Substitutions in an antibody Fv against a DjlA N-terminal domain protein

A phenylalanine on a loop stands out in this target site, which otherwise consists largely of charged and aliphatic residues on helices. The target is a bacterial co-chaperone DjlA N-terminal domain-containing protein, or possibly one domain of it, and the binder is an antibody Fv. All structures and binding changes here are computed, and none is confirmed by measurement.

Target sequence: MNEQTSAIIRALVPVAWADGEFADKEREVLDALLDAYEATEEEKAALRDYAKEKRTLDDINLQDLSAADRRVLLQLAVLVSFADGEQHAAESKLLSELVTKLKIPADEAKSVMAEAEARAKKNLKLL

Starting design: VH: QVQLVQSGAEVKKPGASVKVSCKASGYNFAYSGIHWVRQAPGQGLEWMGYIHNFNGKEKYNEKFKGKATMTSDTSASTAYMELSSLRSDDTAVYYCARKDDWHSALAYWGQGTTVTVSS VL: DIVMTQSPSTLSASVGDRVTITCKASQSINKYLAWYQQKPGKAPKLLISDASTLQSGVPSRFSGSGSGTEFTLTISSLQPDDFATYFCQQYHSYPWTFGQGTKLEIK

Folding the sequences together gives this model.
């Protein structure tokens, strides 16, 4: 993986933890991303170790994320929020907090999230 | 439980092509990749590559580039592998397989598809 | 490509024996090695991942050890069900590669 992709995926760990648990379904989505971006086994192990401890949105290092990276992170955060087949109120609140943390303008965030939700719902109908 | 069911045995002539299917169940197909492994008669196992169903990304063992084409149909939860320009040394059992979560070892295997290429 | 070399190629043993199969990698693969069992006409079955992690449902008489370039699979007390061919496989680097196999036969 390149450094840009690595930074984005690492920032998803706090997102996956932020509702108080790191469920099997969220772990499955992160594993899928690591494979899709051809992470090495060392990179996968490092992320797994990072994910062992509870994380919060304050653990996201904005200095590692460009404006474009933050929009990609938001897209992937929406995908993670649908990991169990539906998005709960706590996850919707989490996404609003993430948008604020990432400093994404409200109009852009709405567009990014709408597209990501459509993709997530399409993937979940495969079961 | 996770299950991979492959298409039936095939007998082909040299120069033909064959398309093997691998139907998945018991998990979200979109979030996992399908690996393909071959075993020639009386021989060991050989990793051919994978297709990741999340983004359609493919990785081939260089030995099989141009020979094998891996595709998937996420609406049918099915992966495919097509072998082109078949030769007698393409005679083998072809397996589809899936790794376990957080582990990269291949935990789930299809039953295998025998492809026989003879004149 | 990383070459995986297994020894021995064939192993004859009796029920109750302790057996050891060795796998050597041509370069370091850290701990990223799996062991599989295969019976005639069947797909491989994963026994061990990450050199030493026993898969769920695999009997505790199976164990794995090693790191870097040298790895072993040990069966502490051989059972009739254990007569099969065993393969090691590295997943450290693409292309993933298998050892050539060790056939474990009844004596």
């Amino acid at each position: 993986m390149n450094e840009q992709t690595s930074a984005i995926i690492r920032a998803l760990v706090p997102v996956a933890w932020a509702d108080g648990e790191f469920a099997d379904k969220e772990r499955e989505v992160l594993d899928a991303l690591l494979d899709a971006y051809e992470a090495t086994e060392e990179e996968k192990a490092a992320l797994r170790d990072y994910a062992k401890e509870k994380r919060t949105l304050d653990d996201i290092n904005l200095q590692d994320l460009s404006a474009a990276d933050r929009r990609v992170l938001l897209q992937l955060a929406v995908l993670v929020s649908f990991a169990d087949g539906e998005q709960h109120a706590a996850e919707s609140k989490l996404l609003s907090e993430l948008v604020t943390k990432l400093k994404i303008p409200a109009d852009e965030a709405k567009s990014v999230m709408a597209e990501a939700e459509a993709r997530a719902k399409k993937n979940l109908k495969l079961l | 439980q996770v299950q991979l069911v492959q298409s039936g045995a095939e007998v082909k002539k040299p120069g033909a092509s064959v398309k093997v299917s691998c139907k998945a169940s018991g998990y979200n197909f979109a979030y996992s990749g399908i690996h393909w492994v071959r075993q020639a008669p009386g021989q060991g196992l050989e990793w051919m590559g994978y297709i990741h169903n999340f983004n359609g990304k493919e990785k081939y063992n260089e030995k099989f580039k141009g020979k094998a084409t891996m595709t998937s149909d996420t609406s049918a939860s099915t992966a495919y592998m097509e072998l082109s320009s078949l030769r007698s040394d393409d005679t083998a059992v072809y397996y589809c397989a899936r790794k376990d979560d957080w582990h990269s070892a291949l935990a789930y295997w299809g039953q295998g598809t025998t492809v026989t290429v003879s004149s | 490509d990383i070459v995986m070399t297994q020894s021995p190629s064939t192993l004859s043993a009796s029920v109750g024996d302790r057996v050891t199969i060795t796998c050597k990698a041509s370069q370091s693969i850290n701990k990223y090695l799996a062991w599989y069992q295969q019976k005639p006409g069947k797909a491989p079955k994963l026994l061990i991942s990450d050199a030493s992690t026993l898969q769920s449902g695999v009997p505790s008489r199976f164990s794995g050890s090693g790191s870097g370039t040298e790895f072993t699979l040990t069966i502490s007390s051989l059972q009739p069900d254990d007569f099969a061919t065993y393969f090691c496989q590295q997943y450290h680097s693409y292309p993933w590669t298998f050892g050539q196999g060790t056939k474990l036969e009844i004596k």

HC and LC mark the antibody's heavy and light chains, each numbered sequentially rather than by an antibody scheme. Each mutant is built on the working design, the best variant up to that point, and is compared with it.

The first mutant changes LC Tyr32 to Leu in CDR-L1, where the tyrosine rests against target Glu41 on a helix. According to the prediction, this variant binds far worse than the starting design. It cannot be placed reliably on the target, so the leucine's contacts are unknown. A flat ring may cover the glutamate side chain in a way that a shorter, branched group cannot. The tyrosine stays.

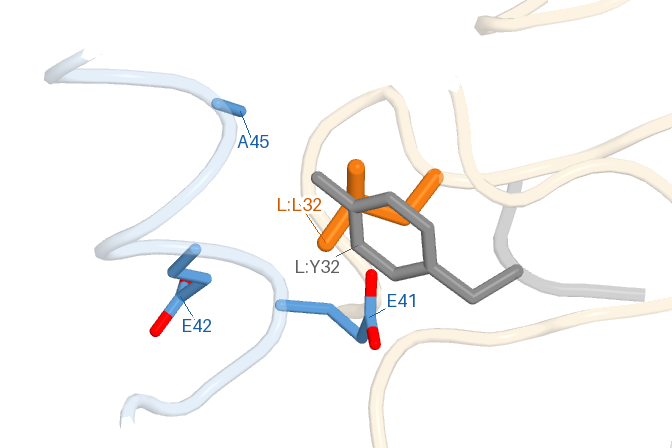
LC Tyr32 to Leu is shown with the old side chain in gray, the new one in orange, and target Glu41, Glu42 and Ala45 in blue. Dashes in these pictures mark polar contacts in a single prediction; only those that persist from model to model count as bonds in the text.

In CDR-H1, HC Asn28 to Phe replaces a small polar residue that only grazes target Glu28 and Asn123. With this substitution, predicted affinity holds about level. The phenylalanine lies against target Lys25 and Ala83, but these contacts may be too exposed to add much, since a hydrophobic group helps mainly when it is shielded from water. The substitution is not kept.

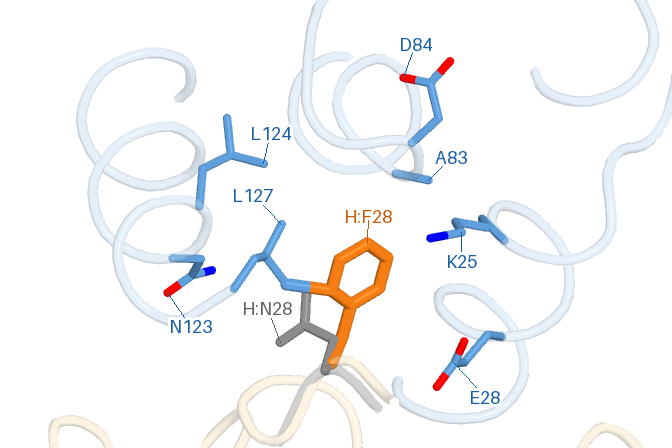
HC Asn28 to Phe is shown among target residues including Lys25, Glu28, Ala83 and Asn123.

HC His52 to Glu alters a CDR-H2 residue that sits against target Ala32 and Asp35. Against the working design, this mutant likely loses on binding by a wide margin. No dependable bound arrangement emerges for it. A reasonable inference is that the new carboxylate is repelled by target Asp35, on an already acidic stretch of helix. The working design is unchanged.

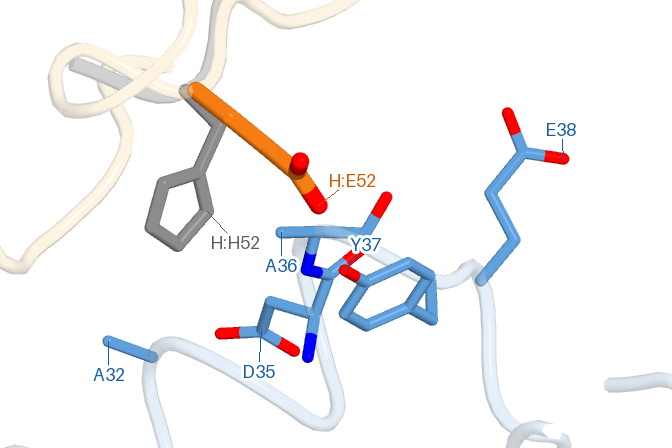
HC His52 to Glu is laid onto the earlier design's pose, beside target Ala32, Asp35, Ala36, Tyr37 and Glu38.

LC Tyr32 to Phe removes the hydroxyl from the ring that meets target Glu41. Against the target, this variant is predicted to perform better than the working design. The phenylalanine keeps that contact and also reaches target Glu42 and Ala45. Taken with the leucine result, this suggests that the position suits an aromatic ring, which may settle more closely on the helix without a hydroxyl to accommodate. LC Phe32 joins the working design.

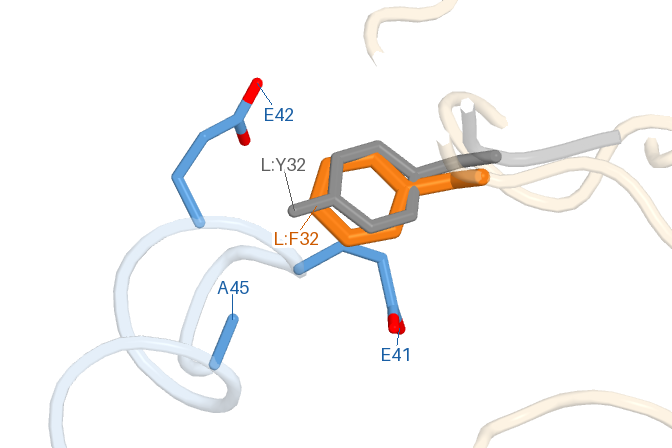
LC Tyr32 to Phe is shown with target Glu41, Glu42 and Ala45.

At the base of CDR-H3, HC Arg98 to Tyr replaces a residue in marginal contact with target Glu28. With the tyrosine installed, the antibody is expected to be a far inferior binder. The new ring finds no lasting partner on the target, although HC Ser104 gains a hydrogen bond to target Arg48. The arginine's positive charge probably matters near this acidic surface even without close contact, and it may also support the loop's shape. The arginine is retained.

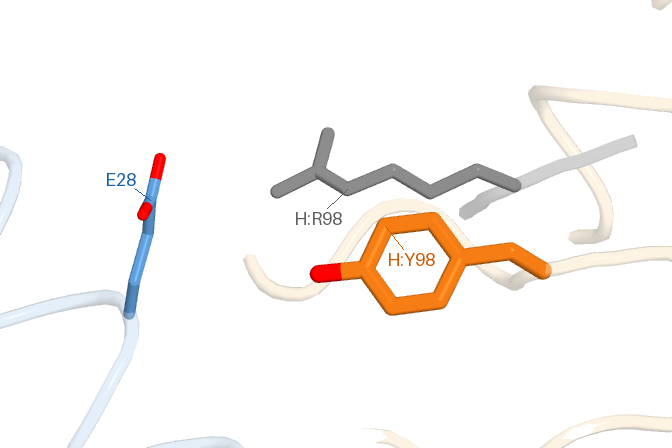
HC Arg98 to Tyr is shown near target Glu28.

The next mutant pairs HC Phe54 to Leu with the same HC Arg98 to Tyr. The phenylalanine, in CDR-H2, covers a hydrophobic patch of target Ala32, Leu33, Ala36 and Leu79, while the arginine skims target Glu28. The prediction has this variant binding worse than the working design. The leucine stays on the patch but trades target Leu79 for Leu127, and the tyrosine again lacks a stable contact. Elsewhere, HC Asn55 meets target Ala36 and hydrogen bonds to its backbone, and HC Asp101 is no longer close to the like charge of target Glu28. The loss is smaller than with the tyrosine alone, which hints that an aliphatic residue suits HC position 54. Neither substitution is carried forward.

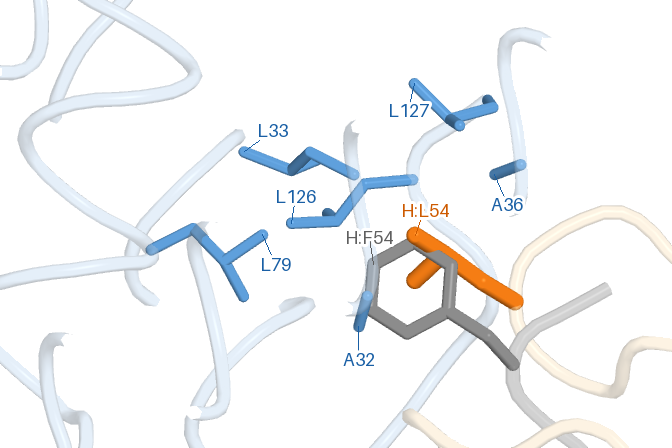
HC Phe54 to Leu is shown with target Ala32, Leu33, Ala36, Leu79, Leu126 and Leu127.

HC Tyr31 to Val and HC His52 to Leu together exchange rings for aliphatic groups. In the working design, the CDR-H1 tyrosine touches target Val29 and Leu79, and the histidine touches target Asp35. As a result of the pair, predicted affinity increases. The valine rests on target Glu28, and the leucine takes over the contact with target Asp35. A neutral side chain of moderate size may fit well against that helix, but the contacts do not clearly explain the gain, and neither substitution can be credited alone. Both enter the working design.

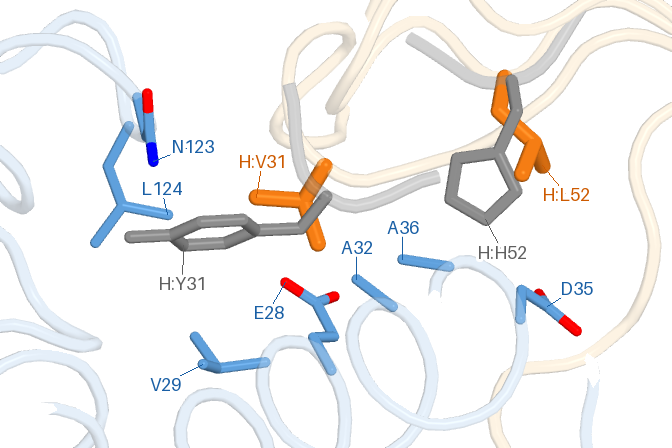
HC Tyr31 to Val and HC His52 to Leu are shown with target residues including Glu28, Val29, Ala32, Asp35 and Ala36.

HC Leu52 to Arg puts a positive charge where the leucine meets target Asp35. Compared with the working design, the mutant likely loses on binding. The arginine lies along target Asp35 and Ala36 without forming a salt bridge, and nearby HC Phe54 loses touch with target Leu33. An opposite charge needs suitable geometry to pay off, and this long side chain may instead disturb its neighbor's packing. The leucine stays.

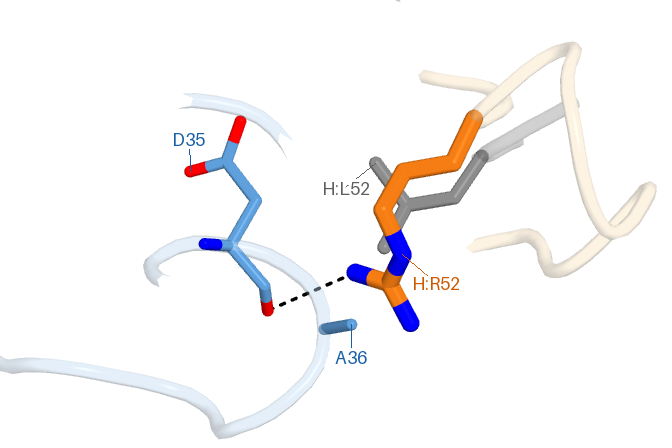
HC Leu52 to Arg is shown beside target Asp35 and Ala36.

Another mutant combines HC Leu52 to Phe with HC Ser104 to Asp. The leucine contacts target Asp35, and the serine, in CDR-H3, hydrogen bonds to target Glu41 and Lys44. In the model, this variant performs far worse against the target than the working design. The phenylalanine spreads over target Ala32, Asp35 and Ala36. The aspartate forms salt bridges with target Lys44 and Arg48, but it also presses on target Glu41 and comes near target Asp31 and Asp35. In addition, HC Lys99 now lies close to the like charge of target Arg48, and LC Tyr91 loses contact with target Glu41. Repulsion plausibly outweighs the new salt bridges, though the bulkier ring may share the blame. Both substitutions are set aside.

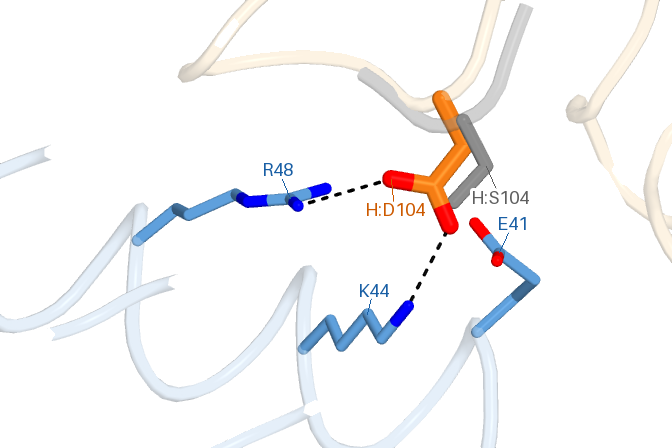
HC Ser104 to Asp is shown with target Glu41, Lys44 and Arg48.

HC Ala30 to Ile and HC Val31 to Tyr enlarge adjacent residues in CDR-H1. The alanine brushes target Asn123, Leu124 and Lys125, and the valine lies against target Glu28. With both installed, the antibody is expected to be a roughly equivalent binder. The isoleucine only just reaches target Leu126 and Leu127, while the tyrosine covers target Glu28, Val29 and Ala32. That the tyrosine returns at no evident cost points toward HC Leu52 as the source of the earlier gain, although the accompanying isoleucine leaves this uncertain. The working design keeps its alanine and valine.

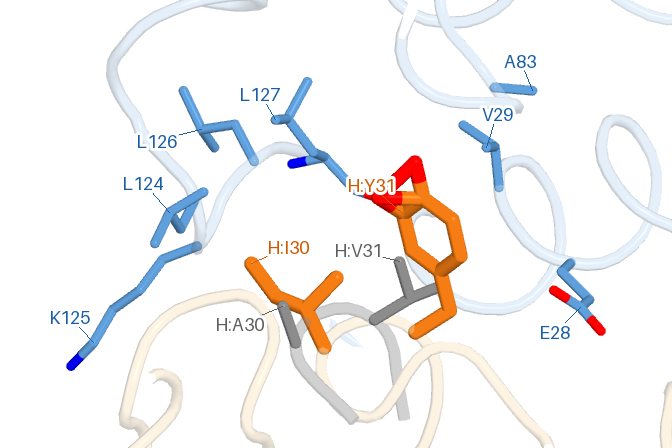
HC Ala30 to Ile and HC Val31 to Tyr are shown with target residues including Glu28, Val29, Leu126 and Leu127.

HC Phe54 to Ile places a branched side chain where the ring sits on target Ala32, Leu33, Ala36 and Leu79. According to the prediction, this variant binds better than the working design. The isoleucine nestles against target Ala32, Leu33 and Leu127, and its backbone hydrogen bonds to the backbone of that last residue. HC Asp101 also comes to rest on target Glu28. Both leucine and isoleucine here reach target Leu127, so a smaller hydrophobic group may leave room for the end of the target chain to approach. HC Ile54 is carried forward.

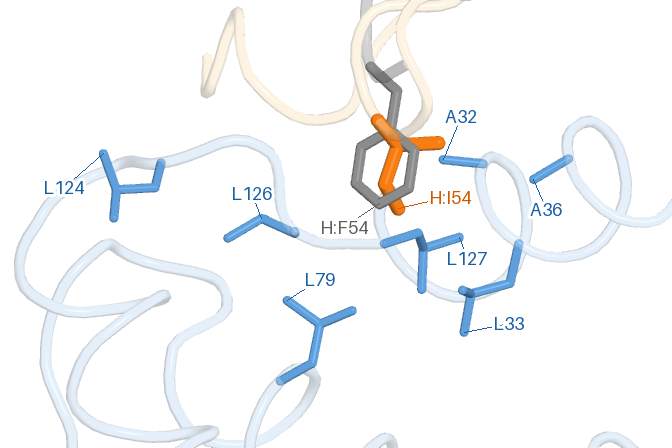
HC Phe54 to Ile is shown with target residues including Ala32, Leu33, Ala36, Leu79 and Leu127.

A mutant spanning both chains carries HC Trp102 to Glu and LC Phe32 to Tyr. The CDR-H3 tryptophan lies against target Phe22, Arg27, Leu30 and Arg48, with a backbone hydrogen bond to Arg48, and the LC phenylalanine contacts target Glu41, Glu42 and Ala45. As a result of these substitutions, computed affinity decreases. The glutamate makes only glancing contact with the target arginines, and the tyrosine gives up target Ala45. HC Asp101 gains contact with target Arg27 and LC Asn30 hydrogen bonds to target Glu42, but HC Ile54 no longer packs against target Leu127. Losing the broad indole surface is probably costly, yet tyrosine is already the weaker ring at LC position 32, so the shares cannot be separated. Neither change is kept.

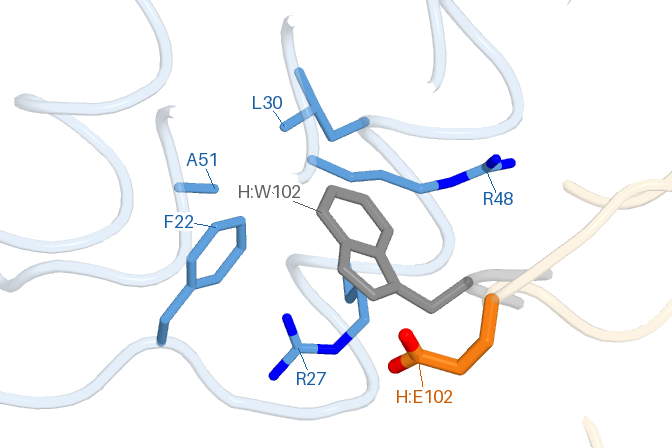
HC Trp102 to Glu is shown with target Phe22, Arg27, Leu30, Arg48 and Ala51.

HC Tyr27 to Asn shrinks a CDR-H1 residue that lightly touches target Glu28. Against the working design, it likely ties on binding. The asparagine makes the same faint contact, which suggests that the ring contributes little to the interface. The tyrosine remains.

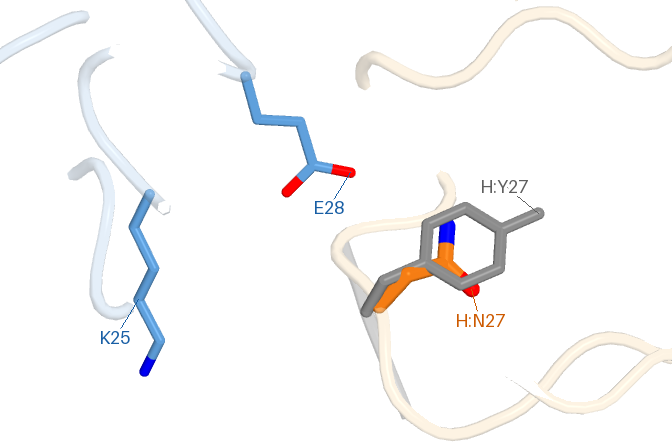
HC Tyr27 to Asn is shown near target Lys25 and Glu28.

HC Val31 to Ile adds a carbon to a side chain that, in the current working design, only skirts target Glu28, Val29, Ala32 and Leu126. The variant is predicted to perform about on par with the working design. The isoleucine sits more firmly on target Glu28 and Val29, but as with tyrosine here, extra contact brings no apparent benefit. The position seems tolerant of size, and the valine is retained.

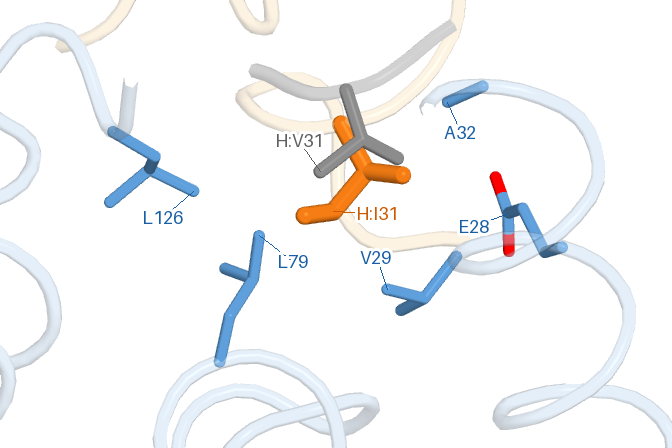
HC Val31 to Ile is shown with target Glu28, Val29, Ala32, Leu79 and Leu126.

In CDR-H3, HC Asp100 to Phe replaces an acidic residue in slight contact with target Asp31. With the ring installed, the antibody is expected to bind about equally well. The phenylalanine has no persistent contact with the target, while HC Asp101 gains a salt bridge to target Arg27 and HC Trp102 reaches target Leu34 and Leu47. The contacts do not explain why these additions yield no net gain. The substitution is not adopted.

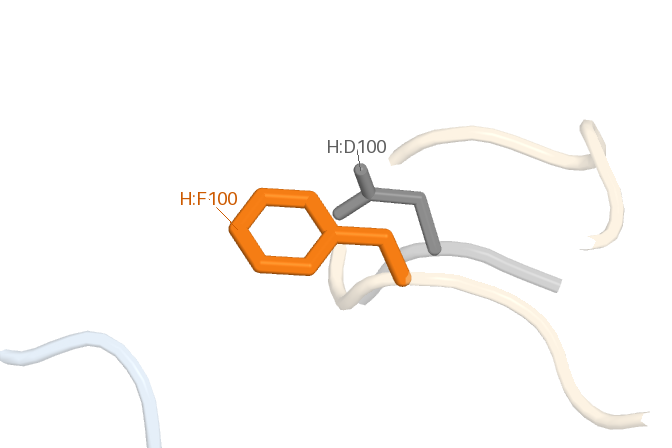
HC Asp100 to Phe is shown with no target residue close enough to be drawn.

The best design overall carries HC Tyr31 to Val, HC His52 to Leu, HC Phe54 to Ile and LC Tyr32 to Phe. It is predicted to bind far better than the starting design, and its interface is modelled with confidence.

Final design: VH: QVQLVQSGAEVKKPGASVKVSCKASGYNFAVSGIHWVRQAPGQGLEWMGYILNINGKEKYNEKFKGKATMTSDTSASTAYMELSSLRSDDTAVYYCARKDDWHSALAYWGQGTTVTVSS VL: DIVMTQSPSTLSASVGDRVTITCKASQSINKFLAWYQQKPGKAPKLLISDASTLQSGVPSRFSGSGSGTEFTLTISSLQPDDFATYFCQQYHSYPWTFGQGTKLEIK

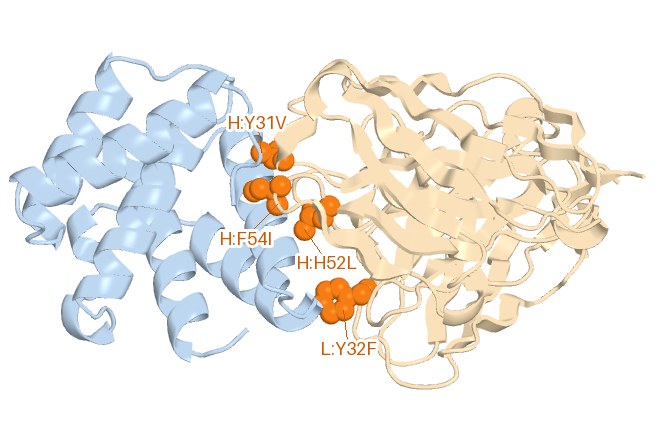
The whole final complex is shown with the target in pale blue, the binder in pale orange, and the side chains that differ from the start as orange spheres.

Against this target, the predictions favor moderately sized aliphatic residues in CDR-H2: leucine at HC position 52, against target Asp35 and Ala36, and isoleucine at HC position 54, among target Ala32, Leu33 and Leu127. At LC position 32 they favor an aromatic ring without a hydroxyl, lying over target Glu41, Glu42 and Ala45. In CDR-H3 they favor keeping HC Arg98, which forms a salt bridge with target Glu28 in the final model. They also support the large ring of HC Trp102 beside target Phe22 and the small, neutral HC Ser104 bonded to target Glu41 and Arg48, though both are varied only in pairs. HC Lys99, bridging to target Asp31 and Asp35, and LC His92, bonded to target Glu42, add to the modelled interface but are untested.

The substitutions tried at HC positions 27, 28, 30, 31 and 100 show no clear predicted benefit of their own, even where they add contacts. The predictions argue against either charge at HC position 52, leucine at LC position 32, tyrosine in place of HC Arg98 and, less certainly, an acidic residue at HC position 102 or 104.